# Side-chain changes in a minibinder against Vampirovibrio ribosome silencing factor

The binder covers a surface of Vampirovibrio ribosome silencing factor formed by several strands, the loops beside them and a short helical stretch. Aromatic and aliphatic side chains make up much of this patch, with charged groups around its rim. The binder has 92 residues and meets the target with its first two helices.

Target sequence: MTQTPQNTMSAFELAVLAANLAEAKKASETLVLDTGKVSYLADYFVICTGDSPAQIRTIADEIDKAFRKHGQVRIGSELDKTYRWCLLDYGDVVIHVMHRNEREFYQLENFWSHANVVAPEKWLNRSLPEAS

Starting binder sequence: EKEFNILKDEVIYLYFLFMKQVREVLDDDDDDDDDDDDERIERLEDRYDRKLDRILSRATTPEDREELTEIIEEMFDRVDSFKEFRRFLREQ

The predicted pose of the binder on its target:
Amino acid sequence: MTQTPQNTMSAFELAVLAANLAEAKKASETLVLDTGKVSYLADYFVICTGDSPAQIRTIADEIDKAFRKHGQVRIGSELDKTYRWCLLDYGDVVIHVMHRNEREFYQLENFWSHANVVAPEKWLNRSLPEAS
Amino acid sequence: EKEFNILKDEVIYLYFLFMKQVREVLDDDDDDDDDDDDERIERLEDRYDRKLDRILSRATTPEDREELTEIIEEMFDRVDSFKEFRRFLREQ
């Protein structure tokens, strides 16, 4: 029998958690995309920007630690060791923590230009009802 | 926008991610040999192939499916070429 931490959070609540953790670590240009109607890859993408490898590592580590507490298992085993562009793929929620240079070069949000952007007031002030 | 353009955009996005992870494997400074790099890249290929199969299953016409398949094949062919070039350089 596999024992996993309880997961009581929706994909939206997990995306909000990721965005708030990124902001707590001073990420910039944090974007939450509601992509479930326009993407075959995820329900939410969270994209944020860091200005150093150390900051990017901190953001990625805090998100992954919190997601593990909520029963999320990262898909894939390879983690970026340079910390210029960290991919955190949890299936329904995918998080990109990118150095400013990579963010500006790839402009990943353009792949979902028709997705609804979740306005910051909807995630910055949201209480998460079942977070520990 | 049209369903096909969404599928094509997501194939291109997956290509960016795949190449990112291939370069991370090949740029790892560990004292690994080429066989270990090949195994790690093969695991990446399998993972991305599954994601791409899901996108292909959404194509509504055989013509669209064929066009997406050609893009995906070019994606994997570029990786093979990059690995062969790297081996050539090491053998010099």

Every structure and every judgment of binding here comes from computation, not from experiment. Each variant is built on the working design, the best one so far, and compared with it. All changes are to the binder.

## E1→H, D9→W and E10→M

With E1→H, D9→W and E10→M, the variant comes out far behind in the prediction and has no reliable placement on the target. Binder E1 has no lasting contact, while D9 rests against target F111. E10 hydrogen-bonds to the target's S39, W112 and Y40 backbone, a role methionine cannot fill. That loss may contribute, but so may the bulky tryptophan.

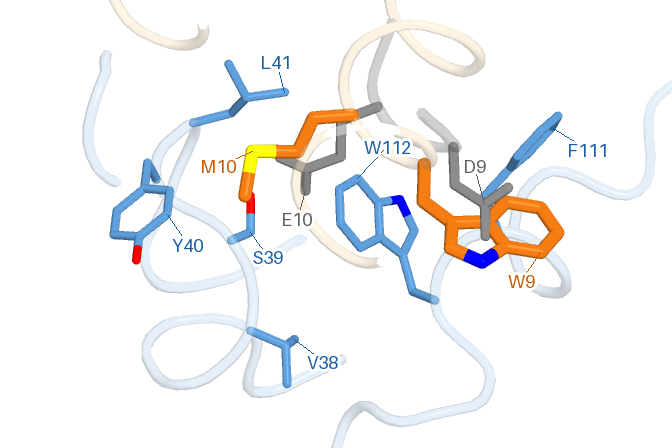
E10→M and D9→W near target S39, Y40, F111 and W112, with old side chains in gray, new ones in orange and target residues in blue. Each close-up shows one of several predicted models, with close polar atoms joined by dashes; a bond that most other predictions lack is treated as absent in the text.

## Y13→L

Y13→L alone leaves the variant far behind, with no dependable model of the complex. The tyrosine, on helix 1, nestles among target L41, F45, H96, L108, F111 and W112 and hydrogen-bonds to H96. Leucine is hydrophobic too, but is shorter and has no ring or hydroxyl, so it probably cannot satisfy this pocket.

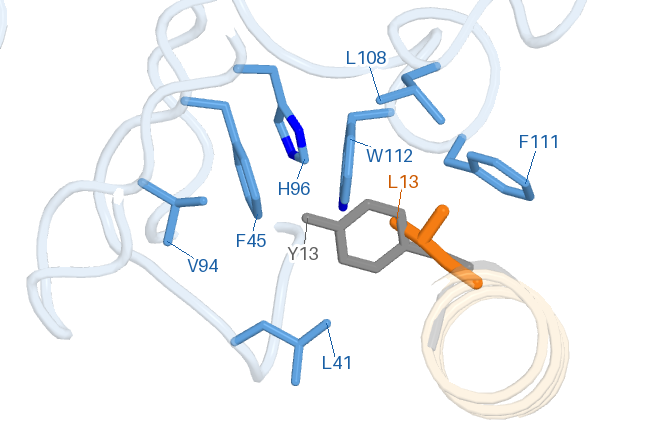
Y13→L laid onto the earlier design's pose, among target L41, F45, H96, L108, F111 and W112.

## E10→T, K51→H and R58→F

The prediction puts E10→T, K51→H and R58→F far behind, and the binder's position becomes uncertain. Threonine lacks the reach and charge of E10. On helix 2, K51 forms a salt bridge with target D89 that a mostly neutral histidine is unlikely to keep, and R58 lies against target Y40. Their separate effects are unresolved.

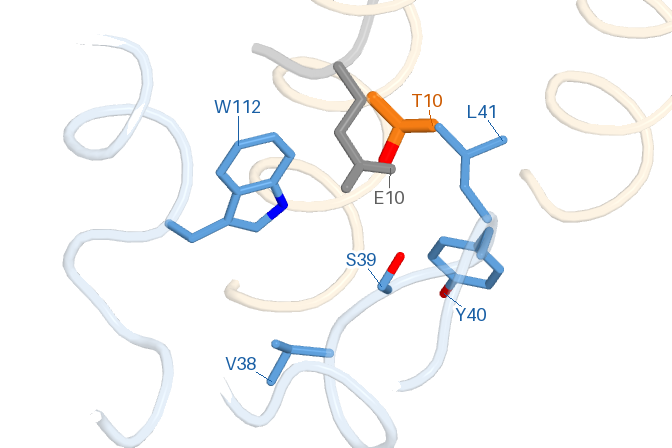
E10→T beside target V38, S39, Y40, L41 and W112.

## E10→W, Y13→I and I55→Y

Combining E10→W, Y13→I and I55→Y also comes out far behind, without a credible bound arrangement. The variant gives up both the glutamate's carboxylate and the pocket-filling tyrosine. It also puts a large ring on helix 2 where I55 touches target L41. Any of these could disrupt the fit.

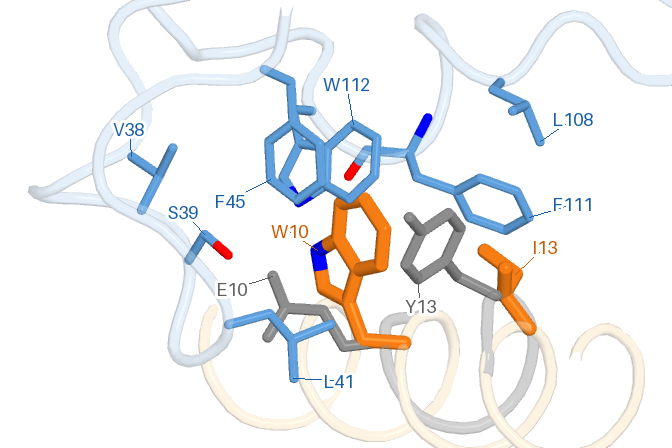
Y13→I and E10→W laid onto the earlier design's pose, near target S39, L41, F45, F111 and W112.

## Y13→D

Y13→D falls far behind in the prediction, which finds no convincing way to dock it. Aspartate can accept hydrogen bonds, but it is probably too short to replace the tyrosine's bond to target H96. It would also leave the largely nonpolar pocket underfilled and bring a charge into it.

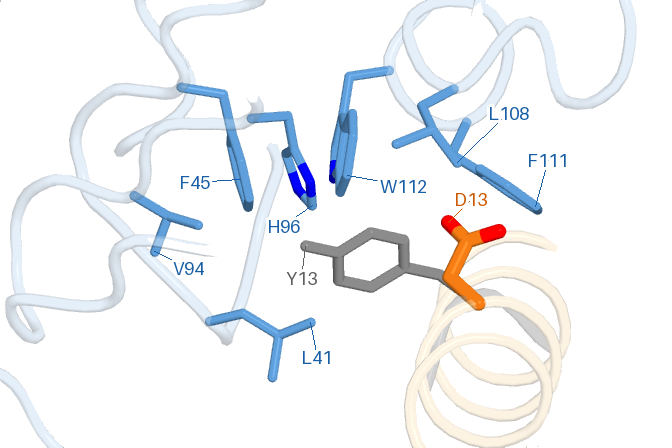
Y13→D laid onto the earlier design's pose, among target L41, F45, H96, L108, F111 and W112.

## E10→M, Y13→A and R40→K

Together, E10→M, Y13→A and R40→K come out far behind, again with no trustworthy complex. Binder R40, on helix 2, pairs with target E78, and lysine retains the necessary charge. The likelier causes are alanine, which would all but empty the tyrosine's pocket, and the loss of E10's hydrogen bonds.

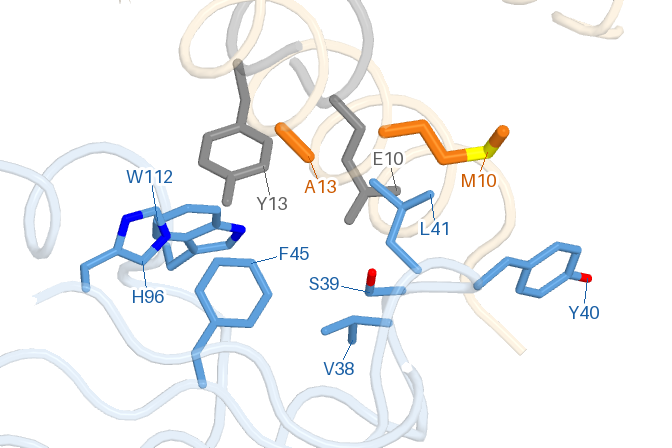
Y13→A and E10→M near target S39, Y40, L41, F45, H96 and W112.

## E10→P

On its own, E10→P lands far behind in the prediction. The binder still docks, with proline against target L41 and W112, but the glutamate's hydrogen bonds are gone. Binder E3 also loses its bond to target Y40, while L17 gains contact with target H96. Packing appears to be a poor substitute for the polar network, and proline may also strain helix 1.

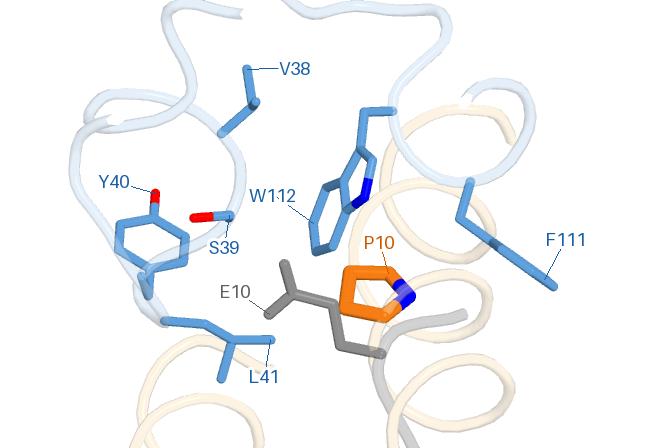
E10→P beside target S39, Y40, L41, F111 and W112.

## L17→A, D28→S and Y48→W

The variant carrying L17→A, D28→S and Y48→W comes out behind. On helix 1, L17 covers target W85 and L87, whereas alanine only grazes L87, and serine gives up the salt bridge from D28 to target K81. On helix 2, Y48 brushes target L87 and tryptophan finds no stable partner. Lost packing and lost charge pairing are both plausible costs.

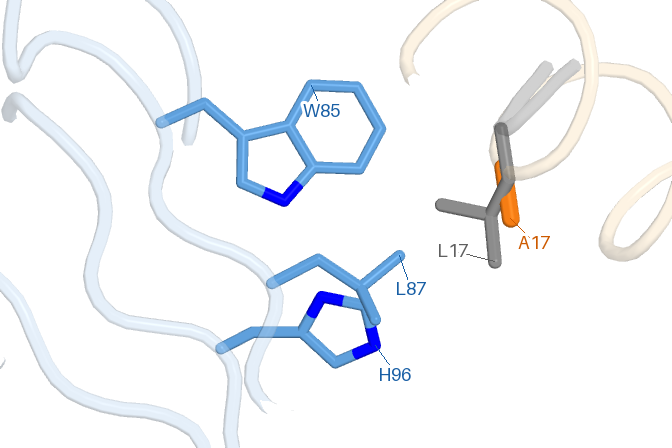
L17→A near target W85, L87 and H96.

## E1→M and R23→P

E1→M with R23→P is far behind in the prediction and yields no reliable docked structure. Contacts explain little, since binder E1 has no regular partner and R23 only skims target Y106. Proline lacks the backbone NH that a helix needs, so it may distort helix 1, which carries most of the interface.

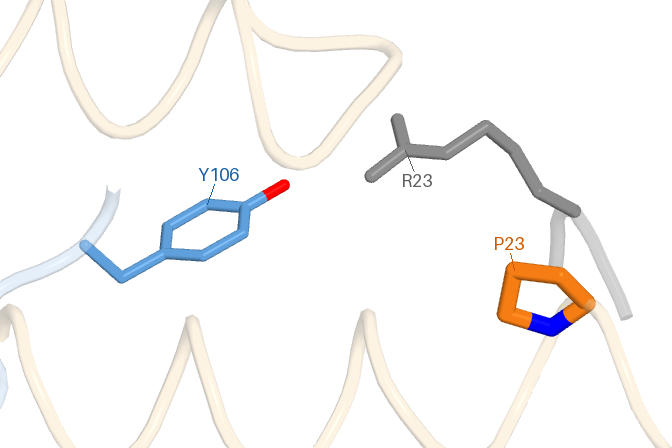
R23→P near target Y106.

## I55→L

I55→L comes out ahead in the prediction and becomes the working design. Isoleucine at this helix 2 position touches target L41, while leucine lies against both L41 and Y40. The two are the same size, but leucine branches farther from the backbone, which seems to suit the shape of this target loop.

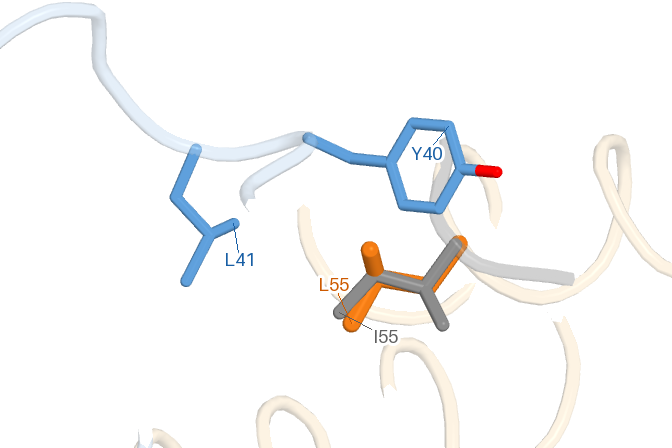
I55→L beside target Y40 and L41.

## E10→M and E24→D

Adding E10→M and E24→D puts the variant behind the working design. Methionine stays against target S39 and L41 but makes none of E10's hydrogen bonds, and binder I6 loses contact with target V38 and Y40. Position 24 remains close to the like-charged target D80. Binder K20 gains a salt bridge to D80 and L17 gains packing on target L87, but these apparently do not compensate.

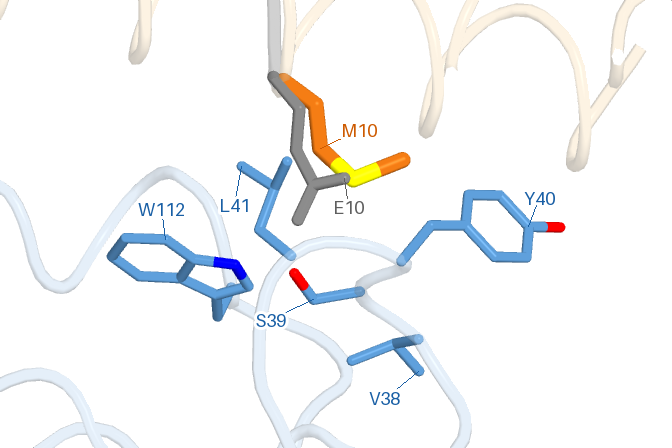
E10→M beside target V38, S39, Y40, L41 and W112.

## E24→D and Y48→I

Paired with Y48→I, E24→D comes out ahead, and both changes enter the working design. The contacts do not clearly explain why. Aspartate, like glutamate, sits against the negatively charged target D80, and neither side chain at position 48 holds a lasting contact. The only gain is binder L44 touching target E78. Since E24→D is tolerated here, methionine is the likelier cause of the preceding setback.

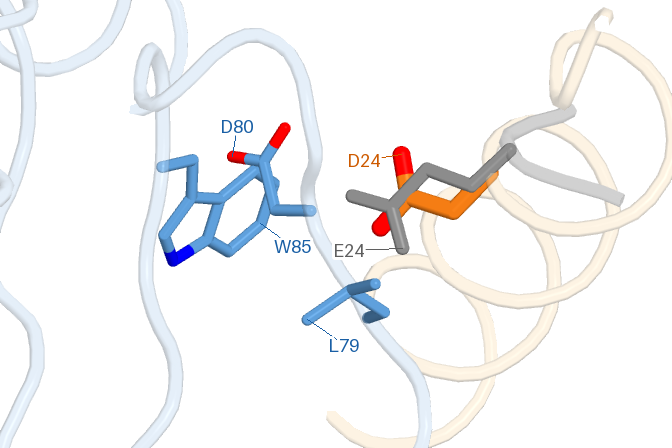
E24→D near target L79, D80 and W85.

## F16→Y, L44→I and R58→K

The prediction places F16→Y, L44→I and R58→K ahead, so all three are carried forward. Tyrosine keeps the phenylalanine's aromatic packing with target Y106 and F111, and lysine, like arginine, lies along target Y40. Isoleucine drops L44's contact with target E78. Elsewhere, salt bridges form from binder K20 to target D80 and from binder R43 to E78. These may account for the gain, though no single change can be credited.

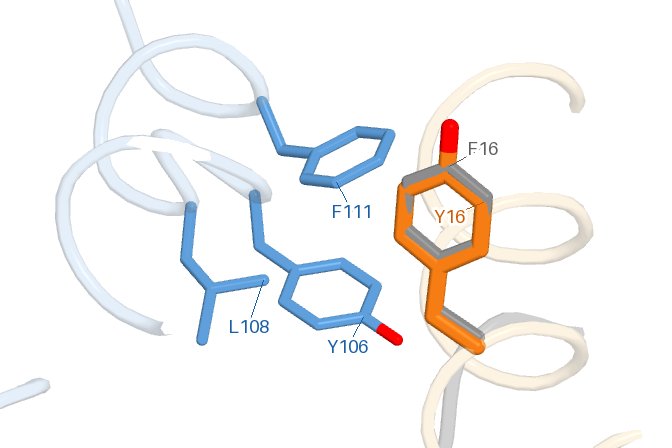
F16→Y beside target Y106, L108 and F111.

## E10→D, I12→Q and T60→R

E10→D, I12→Q and T60→R come out behind in the prediction. Aspartate keeps the hydrogen bonds to target S39 and the Y40 backbone but loses the one to W112, probably because it is a carbon shorter. Glutamine touches target F111 as I12 does, although it is a more polar partner for a ring. Loop position 60 stays clear of the interface, and binder I6 gains contact with target S39.

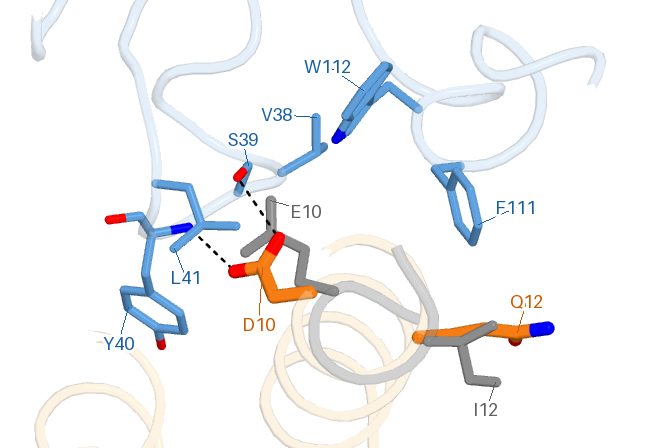
E10→D and I12→Q near target S39, Y40, F111 and W112.

## E10→D and Q21→N

With E10→D and Q21→N, the variant likewise falls behind. The bond to target W112 is again missing, and asparagine loses Q21's faint contact with target L87. Binder I6 again meets target S39, but Y13 parts from target L108 and K20 from target D80. E10→D is common to both setbacks, suggesting that length matters here as well as charge, though it is not tested alone.

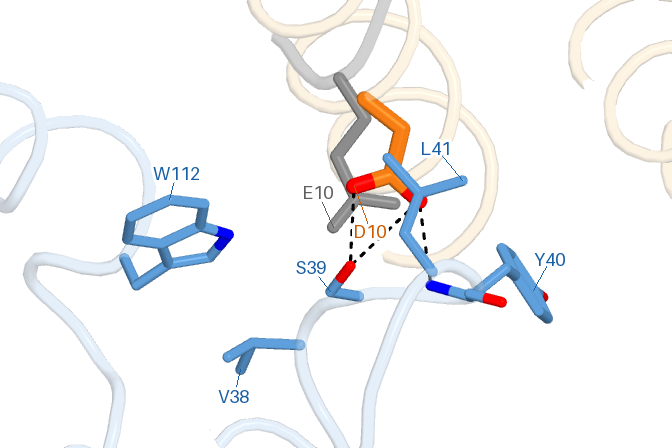
E10→D beside target V38, S39, Y40, L41 and W112.

## E3→Q

E3→Q comes out about level with the working design and is not kept. The glutamate, near the start of helix 1, now makes only glancing contact with target Y40, while glutamine packs against it and forms a hydrogen bond. A bond at this edge may add little because water competes for the same groups.

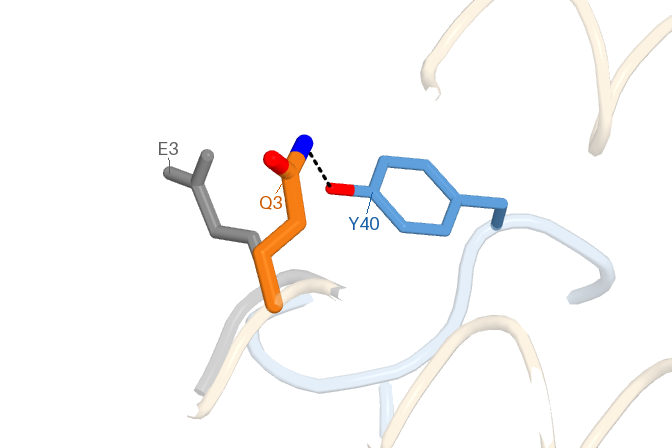
E3→Q beside target Y40.

## D9→N, V25→I and E73→D

The prediction is essentially unchanged by D9→N, V25→I and E73→D, and the working design stands. Asparagine keeps D9's packing on target F111 and adds a hydrogen bond to its backbone. Positions 25 and 73 have no persistent contacts before or after. Binder K20 loses its salt bridge to target D80 and L55 its contact with target L41, so gains and losses may cancel.

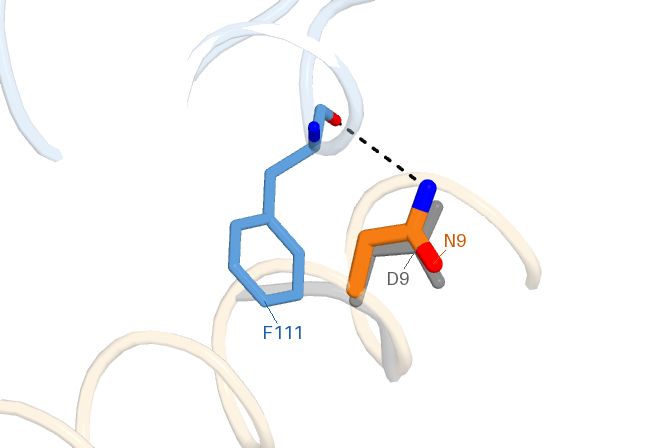
D9→N beside target F111.

## L14→R and K20→Q

L14→R with K20→Q comes out far behind in the prediction, with no well-defined binding position. Arginine puts a long, charged side chain where L14 meets target L41. K20 lies along target W85, hydrogen-bonds to its backbone and pairs with target D80, and glutamine cannot supply that charge. Either change could be responsible.

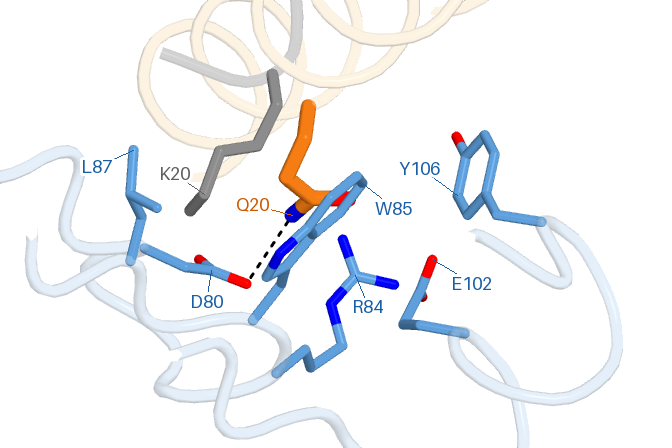
K20→Q near target D80, R84, W85, L87, E102 and Y106.

## The resulting design

The best design carries F16→Y, E24→D, L44→I, Y48→I, I55→L and R58→K. It comes out far ahead of the starting binder in the prediction, and its interface is modelled with confidence.

Final binder sequence: EKEFNILKDEVIYLYYLFMKQVRDVLDDDDDDDDDDDDERIERIEDRIDRKLDRLLSKATTPEDREELTEIIEEMFDRVDSFKEFRRFLREQ

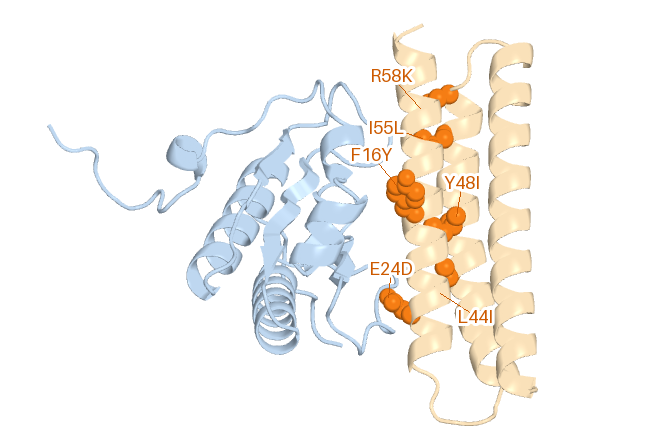
The whole final complex, with the target in pale blue, the binder in pale orange and side chains that differ from the start as orange spheres.

## What the predictions favor for this target

The predictions favor an interface built around binder positions 10 and 13 on an unbroken first helix. Position 13 calls for tyrosine, which fills the pocket between target L41, F45, L108, F111 and W112 and bonds to H96. Position 10 calls for glutamate, which reaches the target's S39, Y40 backbone and W112 together. Every variant replacing either residue comes out behind.

Around this core, the favored design has binder leucines at 14 against target L41, at 17 against W85, and at 55 against Y40 and L41. Of these, only the preference at 55, leucine over isoleucine, is tested alone. An aromatic ring at binder position 16 meets target Y106 and F111. At the rim, binder K20, R43 and K51 complement target D80, E78 and D89, although their individual contributions are unknown.

The predictions argue against smaller side chains at 13, shorter or uncharged ones at 10, and proline in helix 1. More tentatively, they disfavor a charge at 14, trimming 17 or neutralizing 20. Extra hydrogen bonds from positions 3 and 9 bring no clear predicted gain.